The target is the archaeal UPF0145 protein AYL29_005720.

Target sequence: MRNVIAVTSPGIPGYRVVEVLGIVTGSSVRTRGMGGRLMAGVEAMLGGRGEAYLMELEKARDEALRELLDKTARMGGNAVISVDFETTQILEGFVVVTVYGTAVKAVPE

Starting antibody Fv, with heavy (H:) and light (L:) chains each numbered sequentially: VH: QVQLVQSGAEVKKPGASVKVSCKASGYTITEYQMHWVRQAPGQGLEWMGYINAENGIIKYNEKFRGKATMTSDTSASTAYMELSSLRSDDTAVYYCARLATDGSGFDYWGQGTTVTVSS VL: DIVMTQSPSTLSASVGDRVTITCKASQDIYNYLAWYQQKPGKAPKLLISDATNLASGVPSRFSGSGSGTEFTLTISSLQPDDFATYFCQQTVTSPYTFGQGTKLEIK

The predicted pose of the binder on its target:
């Protein structure tokens, strides 16, 4: 995989954009079994700190971001600017994490 | 196995149009950019542009803007390039080529489509 | 547009020779350079990406070097299969221009 830098800012200090490649997205969804599933609000409602829930959400974010970076490399890009995350509940206890940004080719100034 | 198969050779008169197809197999065409490159007889390679079938973004070499129109049909796993108002200097072999997984060059190419424009 | 200039235009060599082909860019293209091999009547084949990275299935006798504006493709020991035309291409920004080509002929 090409080394791709993702930032939430509209630019990268010390670099200039030489090619805009388009919008790129990554997503991660689903729970699988007890260990791989985002536990529904049941665990949260039972007063737990939700550590298993938070760990699964963090994994989903990491997976979504990895997909974004991989797609950007396949587009010929080395950076993604204006990155943002969106977390959406589709079904009770079932969550989709989406990340998006603008894939670019950036070079040192 | 990735394969790009292009439509057959075309002979056209000046002023006509031609549409070259590039059918992809062995991968999903929405995951990679499809580029078009031409080679006039006895000449080098000239980049014409690309289409991203996922988001519909098309980038043309300005030299071919208005001459070339790139499209795709995802359900048919096929990219197209149409050339309009053909002139004799449009005579060339036209290739489709896929941008590599890491975006660093064109790793798979179609066999080429010869377009001959003569009176 | 970035102009890519190859030298020599034609190169005559014998099997076993070490050959070099040079590609010069009209501006800094960092390491964003690809090399292709093309045989008569065939589509080009990717040899080298990002100036130095061998493409899958390409023999190790092929190597690339350089950065910035000057790049070299080297074949360490020429084989009969290597007689072809070679092209460089900058991949930094559109239009993604090619060099004019270097024809490698058997002496």
């Amino acid at each position: 995989m090409r080394n791709v830098i993702a930032v939430t800012s509209p630019g990268i200090p010390g670099y200039r954009v030489v090619e805009v490649l388009g919008i790129v997205t990554g997503s991660s969804v689903r729970t699988r079994g007890m260990g791989g599933r985002l536990m529904a609000g049941v665990e949260a409602m039972l007063g737990g700190r939700g550590e298993a829930y938070l760990m699964e959400l963090e994994k989903a974010r990491d997976e979504a971001l990895r997909e974004l970076l991989d797609k950007t490399a396949r587009m010929g890009g080395n950076a993604v600017i204006s990155v943002d995350f969106e977390t959406t509940q589709i079904l009770e206890g079932f969550v989709v994490v989406t990340v998006y940004g603008t894939a670019v080719k950036a070079v040192p100034e | 196995q990735v394969q790009l198969v292009q439509s057959g050779a075309e002979v056209k008169k000046p002023g006509a149009s031609v549409k070259v197809s590039c059918k992809a197999s062995g991968y999903t065409i929405t995951e990679y950019q499809m580029h078009w490159v031409r080679q006039a007889p006895g000449q080098g390679l000239e980049w014409m542009g690309y289409i991203n079938a996922e988001n519909g973004i098309i980038k043309y070499n300005e030299k071919f803007r208005g001459k070339a129109t790139m499209t795709s049909d995802t359900s048919a796993s096929t990219a197209y390039m149409e050339l309009s108002s053909l002139r004799s200097d449009d005579t060339a072999v036209y290739y489709c080529a896929r941008l590599a997984t890491d975006g660093s060059g064109f790793d798979y190419w179609g066999q080429g489509t010869t377009v001959t424009v003569s009176s | 547009d970035i102009v890519m200039t190859q030298s020599p235009s034609t190169l005559s060599a014998s099997v076993g020779d070490r050959v070099t082909i040079t590609c010069k860019a009209s501006q800094d293209i960092y390491n964003y350079l690809a090399w292709y091999q093309q045989k008569p009547g065939k589509a080009p084949k990717l040899l080298i990406s990002d100036a130095t990275n061998l493409a899958s299935g390409v023999p190790s006798r092929f190597s690339g070097s350089g950065s910035g504006t000057e790049f070299t493709l080297t074949i360490s020991s020429l084989q009969p299969d290597d007689f072809a035309t070679y092209f460089c291409q900058q991949t930094v920004t559109s239009p993604y221009t090619f060099g004019q080509g270097t024809k490698l002929e058997i002496k």

All structures and effects on binding here are a computational model's best guesses, not measurements.

What does H:I29L do to the starting design?

H:Ile29, in CDR-H1, has no consistent contact with the target. Predicted binding is essentially unchanged, so the starting design remains the reference, the best design so far. The leucine makes no lasting contact either, although H:Asp102 now rests against target Met1.

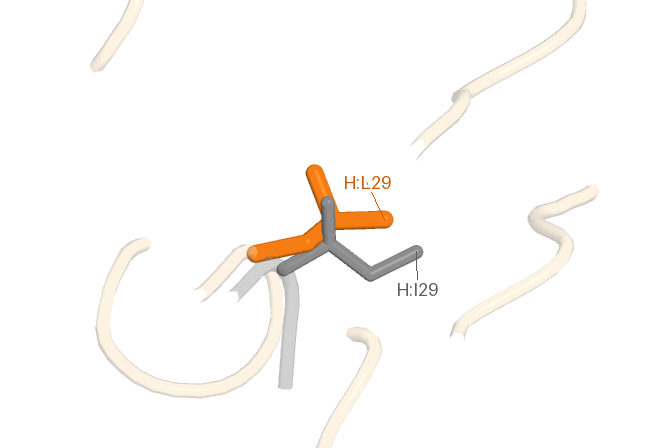
H:I29L is shown with the old side chain gray and the new one orange; target residues, blue in close-ups, are too distant to appear. Each close-up shows one of several predicted models, with close polar atoms joined by dashes; only those that persist from model to model count as bonds in the text.

How does H:Y32E fare together with L:V92M?

H:Tyr32 in CDR-H1 lies against target Arg74, while L:Val92 in CDR-L3 grazes target Val18, Glu19, Lys105 and Val107. Predicted affinity falls sharply, and both mutations are dropped. The variant cannot be placed reliably on the target. Losing the aromatic ring or crowding CDR-L3 could be responsible.

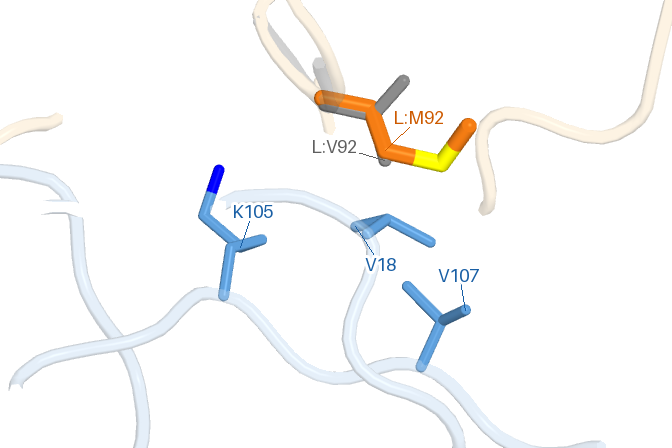
L:V92M is overlaid on the reference pose beside target Val18, Lys105 and Val107.

What if H:Q33L is paired with L:V92E?

H:Gln33 in CDR-H1 touches target Met75 and hydrogen-bonds to its backbone, while L:Val92 brushes target Glu19 and nearby residues. The pair is expected to reduce affinity greatly and is discarded. No dependable binding geometry emerges. The new glutamate might repel Glu19, but its effect cannot be separated from the leucine's.

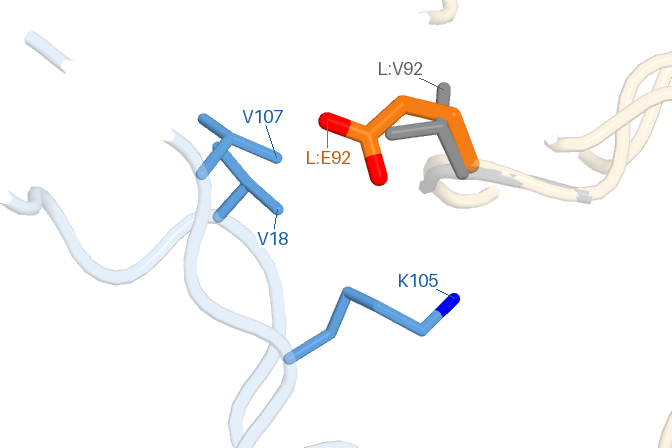
L:V92E is overlaid on the reference pose beside target Val18, Lys105 and Val107.

What comes of H:A100Y in CDR-H3?

H:Ala100 only skims target Arg74. Predicted binding stays about the same, and the reference stands. The tyrosine grazes target Arg2, and its neighbors H:Thr101 and H:Asp102 gain hydrogen bonds to the target's N-terminal backbone. Those gains may be offset by L:Thr93 and L:Ser94 losing side-chain hydrogen bonds to target Glu19.

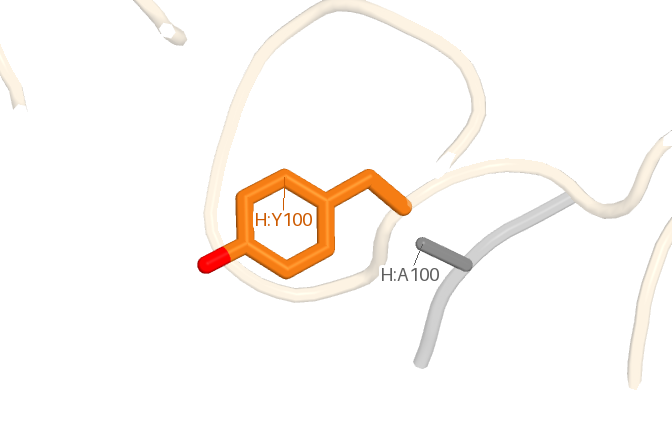
H:A100Y appears with no target residue near enough to draw.

How about H:T101S with L:Y96F?

H:Thr101 in CDR-H3 lightly contacts target Ala73 and Arg74, and L:Tyr96 in CDR-L3 hydrogen-bonds to target Glu19. Predicted binding is improved, and this variant becomes the reference. H:Ser101 forms a backbone-to-backbone hydrogen bond with Arg74, while L:Phe96 has no persistent contact. The smaller serine may let the loop settle against the target helix, though neither mutation is tested alone.

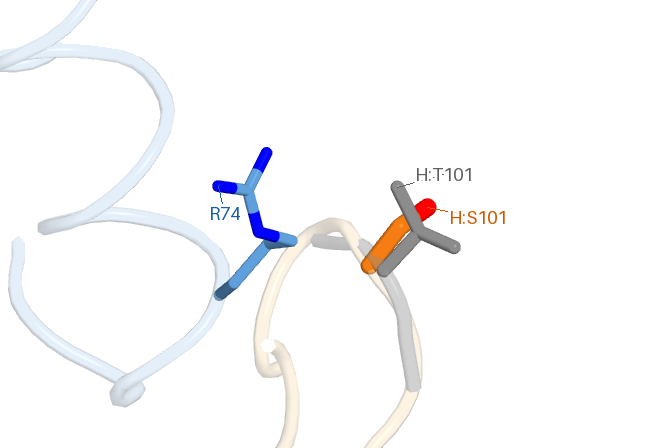
H:T101S is shown with target Arg74.

What is the effect of H:L99N?

H:Leu99 in CDR-H3 leans on target Met75. Predicted affinity holds level, so leucine stays. The asparagine hydrogen-bonds to the backbone of target Arg74, while H:Glu31 loses its bond to that residue, plausibly an even trade.

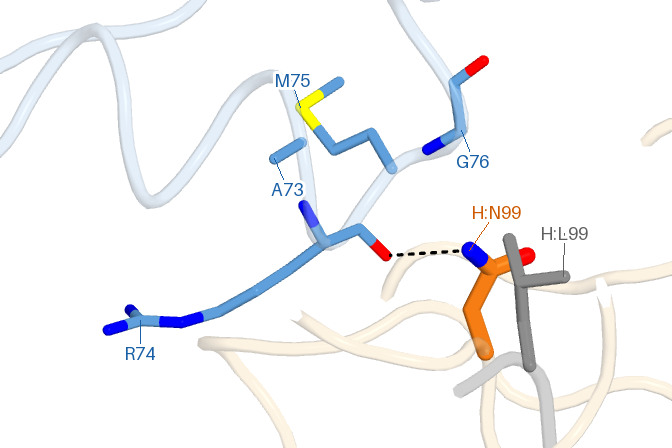
H:L99N is shown with target Ala73, Arg74, Met75 and Gly76.

What happens with H:S104E?

H:Ser104 in CDR-H3 makes glancing contact with target Arg2. The mutation is predicted to destabilize the complex severely and is rejected. The model finds no convincing arrangement. Although glutamate could in principle pair with arginine, there may be too little room here for a longer, charged side chain.

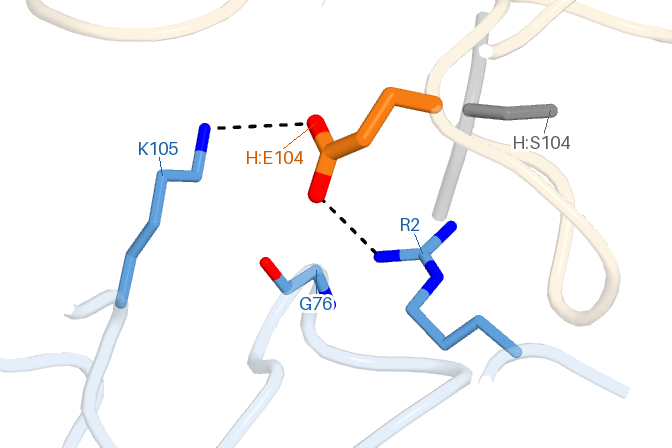
H:S104E is shown with target Arg2, Gly76 and Lys105.

Where does L:Y32D lead?

L:Tyr32 in CDR-L1 hydrogen-bonds to target Asn78 and lies along target Lys105. Predicted binding is reduced, so tyrosine is retained. The aspartate forms salt bridges with target Arg2 and Lys105, but these apparently cannot replace the ring's packing and the Asn78 bond, perhaps because charged groups must shed water to pair.

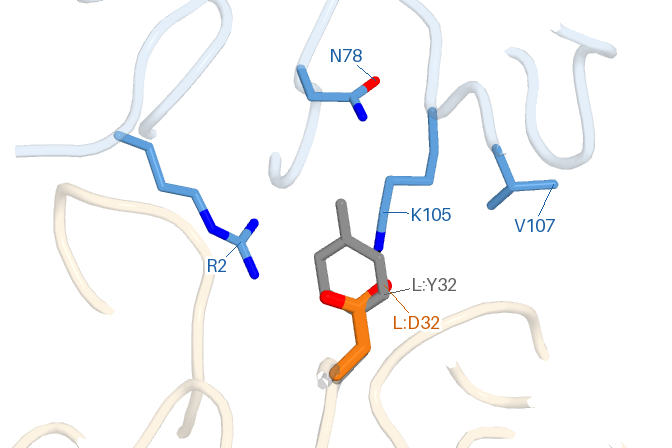
L:Y32D is shown with target Arg2, Asn78, Lys105 and Val107.

What do H:L99T and L:Y30I do together?

H:Leu99 contacts target Met75, while L:Tyr30 in CDR-L1 covers target Val107 and Pro108 and hydrogen-bonds to the latter's backbone. The pair is predicted to diminish binding and is set aside. H:Thr99 sits against target Arg74 instead, and L:Ile30 keeps the packing without the hydrogen bond. Since H:Leu99 tolerates asparagine, the lost tyrosine is the likelier cause, though this is unproven.

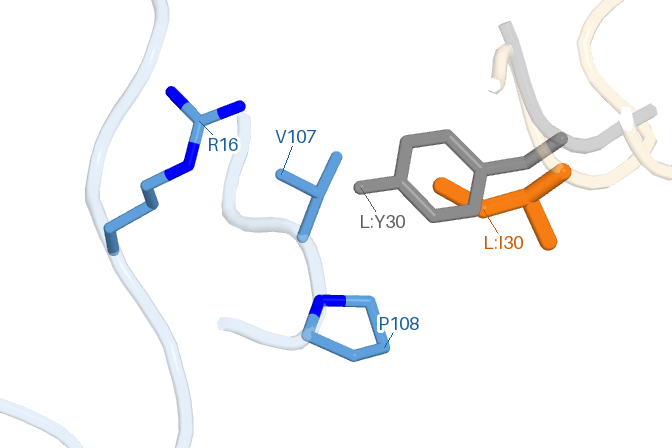
L:Y30I is shown with target Arg16, Val107 and Pro108.

How does the complex respond to L:T93I?

L:Thr93 in CDR-L3 hydrogen-bonds to target Glu19 and the backbone of target Val18. Predicted affinity falls steeply, and threonine stays. The resulting structure is too uncertain to assign contacts. A larger, wholly nonpolar side chain probably fits poorly against these polar groups.

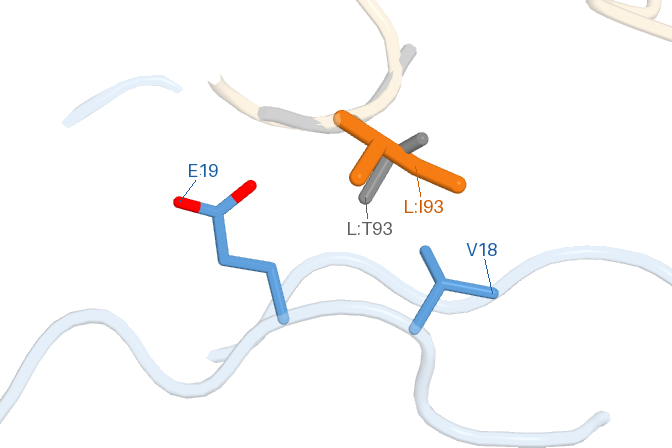
L:T93I is shown with target Val18 and Glu19.

What about H:S101K?

H:Ser101 bonds through its backbone to the backbone of target Arg74. Lysine is expected to reduce affinity drastically and is not adopted. No reliable binding mode is found. A long, positive side chain may both crowd the helix and repel Arg74.

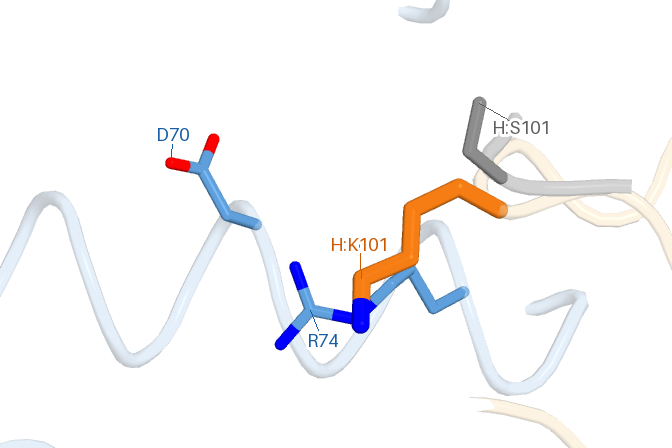
H:S101K is overlaid on the reference pose beside target Asp70 and Arg74.

What follows from H:I57V in CDR-H2?

H:Ile57 brushes target Leu21 and Gly22. The mutation is expected to enhance affinity and joins the reference. Valine keeps the same light contacts, while H:Asn55 and H:Lys59 gain hydrogen bonds to the target backbone at Ile23 and Val20, respectively. Removing one carbon may let the loop approach this strand more closely.

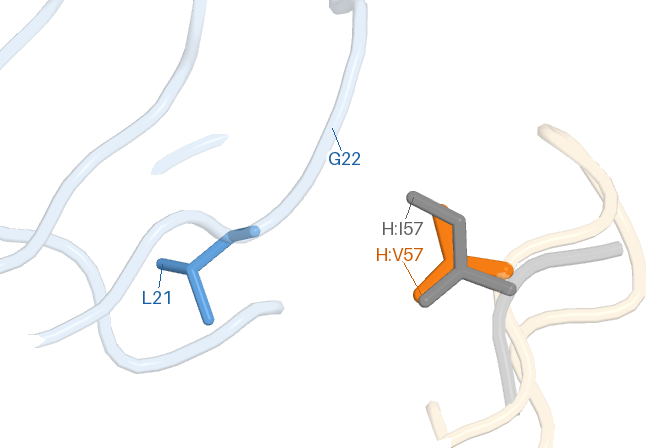
H:I57V is shown with target Leu21 and Gly22.

How does H:S101I compare?

In the current reference, H:Ser101 only grazes target Ala73 and Arg74. Predicted binding is greatly reduced, so serine remains. The variant has no trustworthy placement. Together with the lysine result, this suggests that size matters here, whatever the charge.

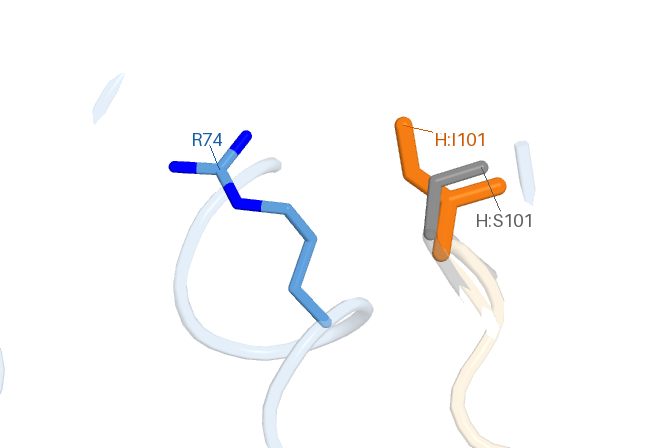
H:S101I is shown with target Arg74.

What if H:N52W accompanies L:Y30N?

H:Asn52 in CDR-H2 skims target Met75, while L:Tyr30 rests on target Val107 and Pro108 and bonds to the Pro108 backbone. The pair is predicted to destabilize the complex strongly and is dropped. Its contacts cannot be modelled with confidence. The tryptophan's bulk, the lost tyrosine or both could explain this.

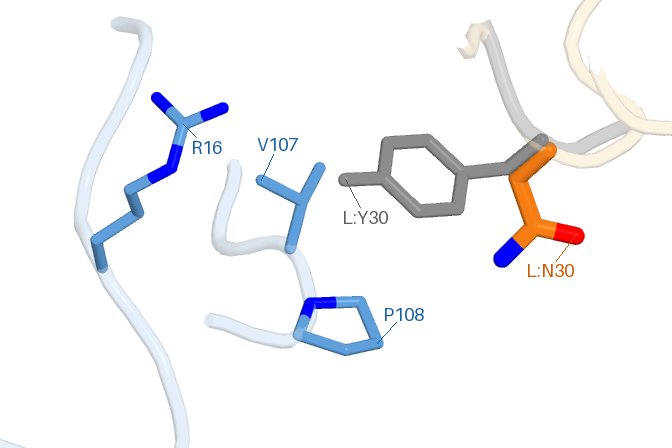
L:Y30N is overlaid on the reference pose beside target Arg16, Val107 and Pro108.

What does H:Q33P change?

H:Gln33 lies against target Met75 and hydrogen-bonds to its backbone. Predicted affinity rises, making this variant the reference. Proline keeps the packing but not the bond, H:Glu31 loses its hydrogen bond to target Arg74, and H:Leu99 no longer leans on Met75. The contacts do not explain the gain, though proline might stiffen the loop in a suitable shape.

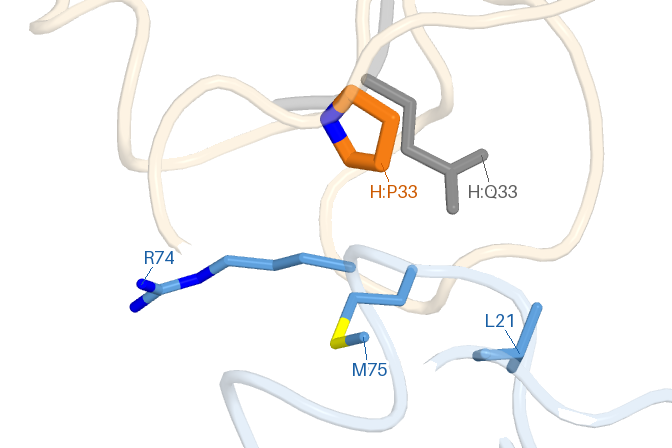
H:Q33P is shown with target Leu21, Arg74 and Met75.

How does L:T93S fare?

L:Thr93 touches target Val18 and hydrogen-bonds to its backbone and to target Glu19. Predicted binding is about unchanged, and threonine is kept. Serine retains the Val18 packing without the hydrogen bonds. Given the isoleucine result, being small and polar may matter more here than those particular bonds.

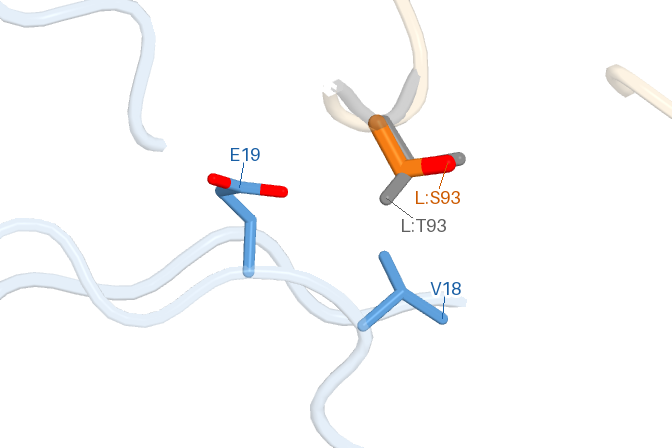
L:T93S is shown with target Val18 and Glu19.

Which design comes out best overall?

It carries H:Q33P, H:I57V, H:T101S and L:Y96F, and its predicted binding is greatly improved over the start, with a confidently modelled interface.

Its sequence is: VH: QVQLVQSGAEVKKPGASVKVSCKASGYTITEYPMHWVRQAPGQGLEWMGYINAENGVIKYNEKFRGKATMTSDTSASTAYMELSSLRSDDTAVYYCARLASDGSGFDYWGQGTTVTVSS VL: DIVMTQSPSTLSASVGDRVTITCKASQDIYNYLAWYQQKPGKAPKLLISDATNLASGVPSRFSGSGSGTEFTLTISSLQPDDFATYFCQQTVTSPFTFGQGTKLEIK

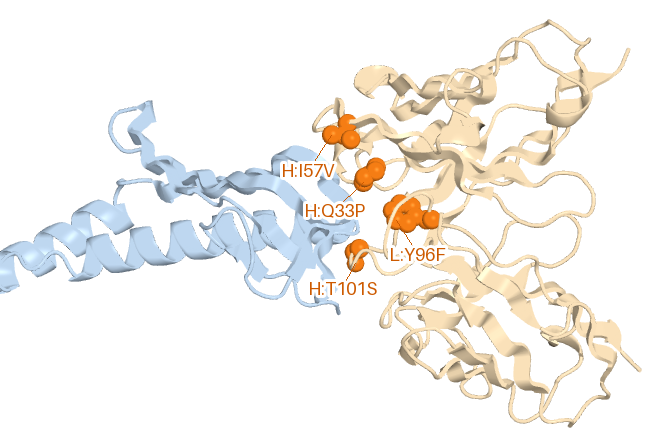
The final complex shows the target in pale blue and the binder in pale orange, with side chains that differ from the start as orange spheres.

What does this target want from a binder?

The predictions favor keeping tyrosines against the target surface: L:Tyr30 on Val107 and Pro108, L:Tyr32 among Arg2, Asn78 and Lys105, and H:Tyr32 on Arg74. The evidence is clearest for L:Tyr32, the only one mutated alone. Salt bridges, none tested directly, link H:Glu54 to target Lys71, H:Lys59 to target Glu19 and L:Asp50 to target Arg2. H:Asn55, H:Lys59, L:Thr93 and L:Ser94 hydrogen-bond along the target strand from Val18 to Ile23, and the H:Gly103 backbone engages target Arg2 and Ala73.

Elsewhere the predictions favor compact side chains: proline at H:33 against target Met75, valine at H:57, serine at H:101 (adopted together with phenylalanine at L:96) and at H:104, and threonine or serine at L:93. They disfavor bulk at H:101, glutamate at H:104, isoleucine at L:93 and trading the L:Tyr32 ring for aspartate. Replacing L:Val92 also calls for caution, since both paired variants that do so have much lower predicted affinity.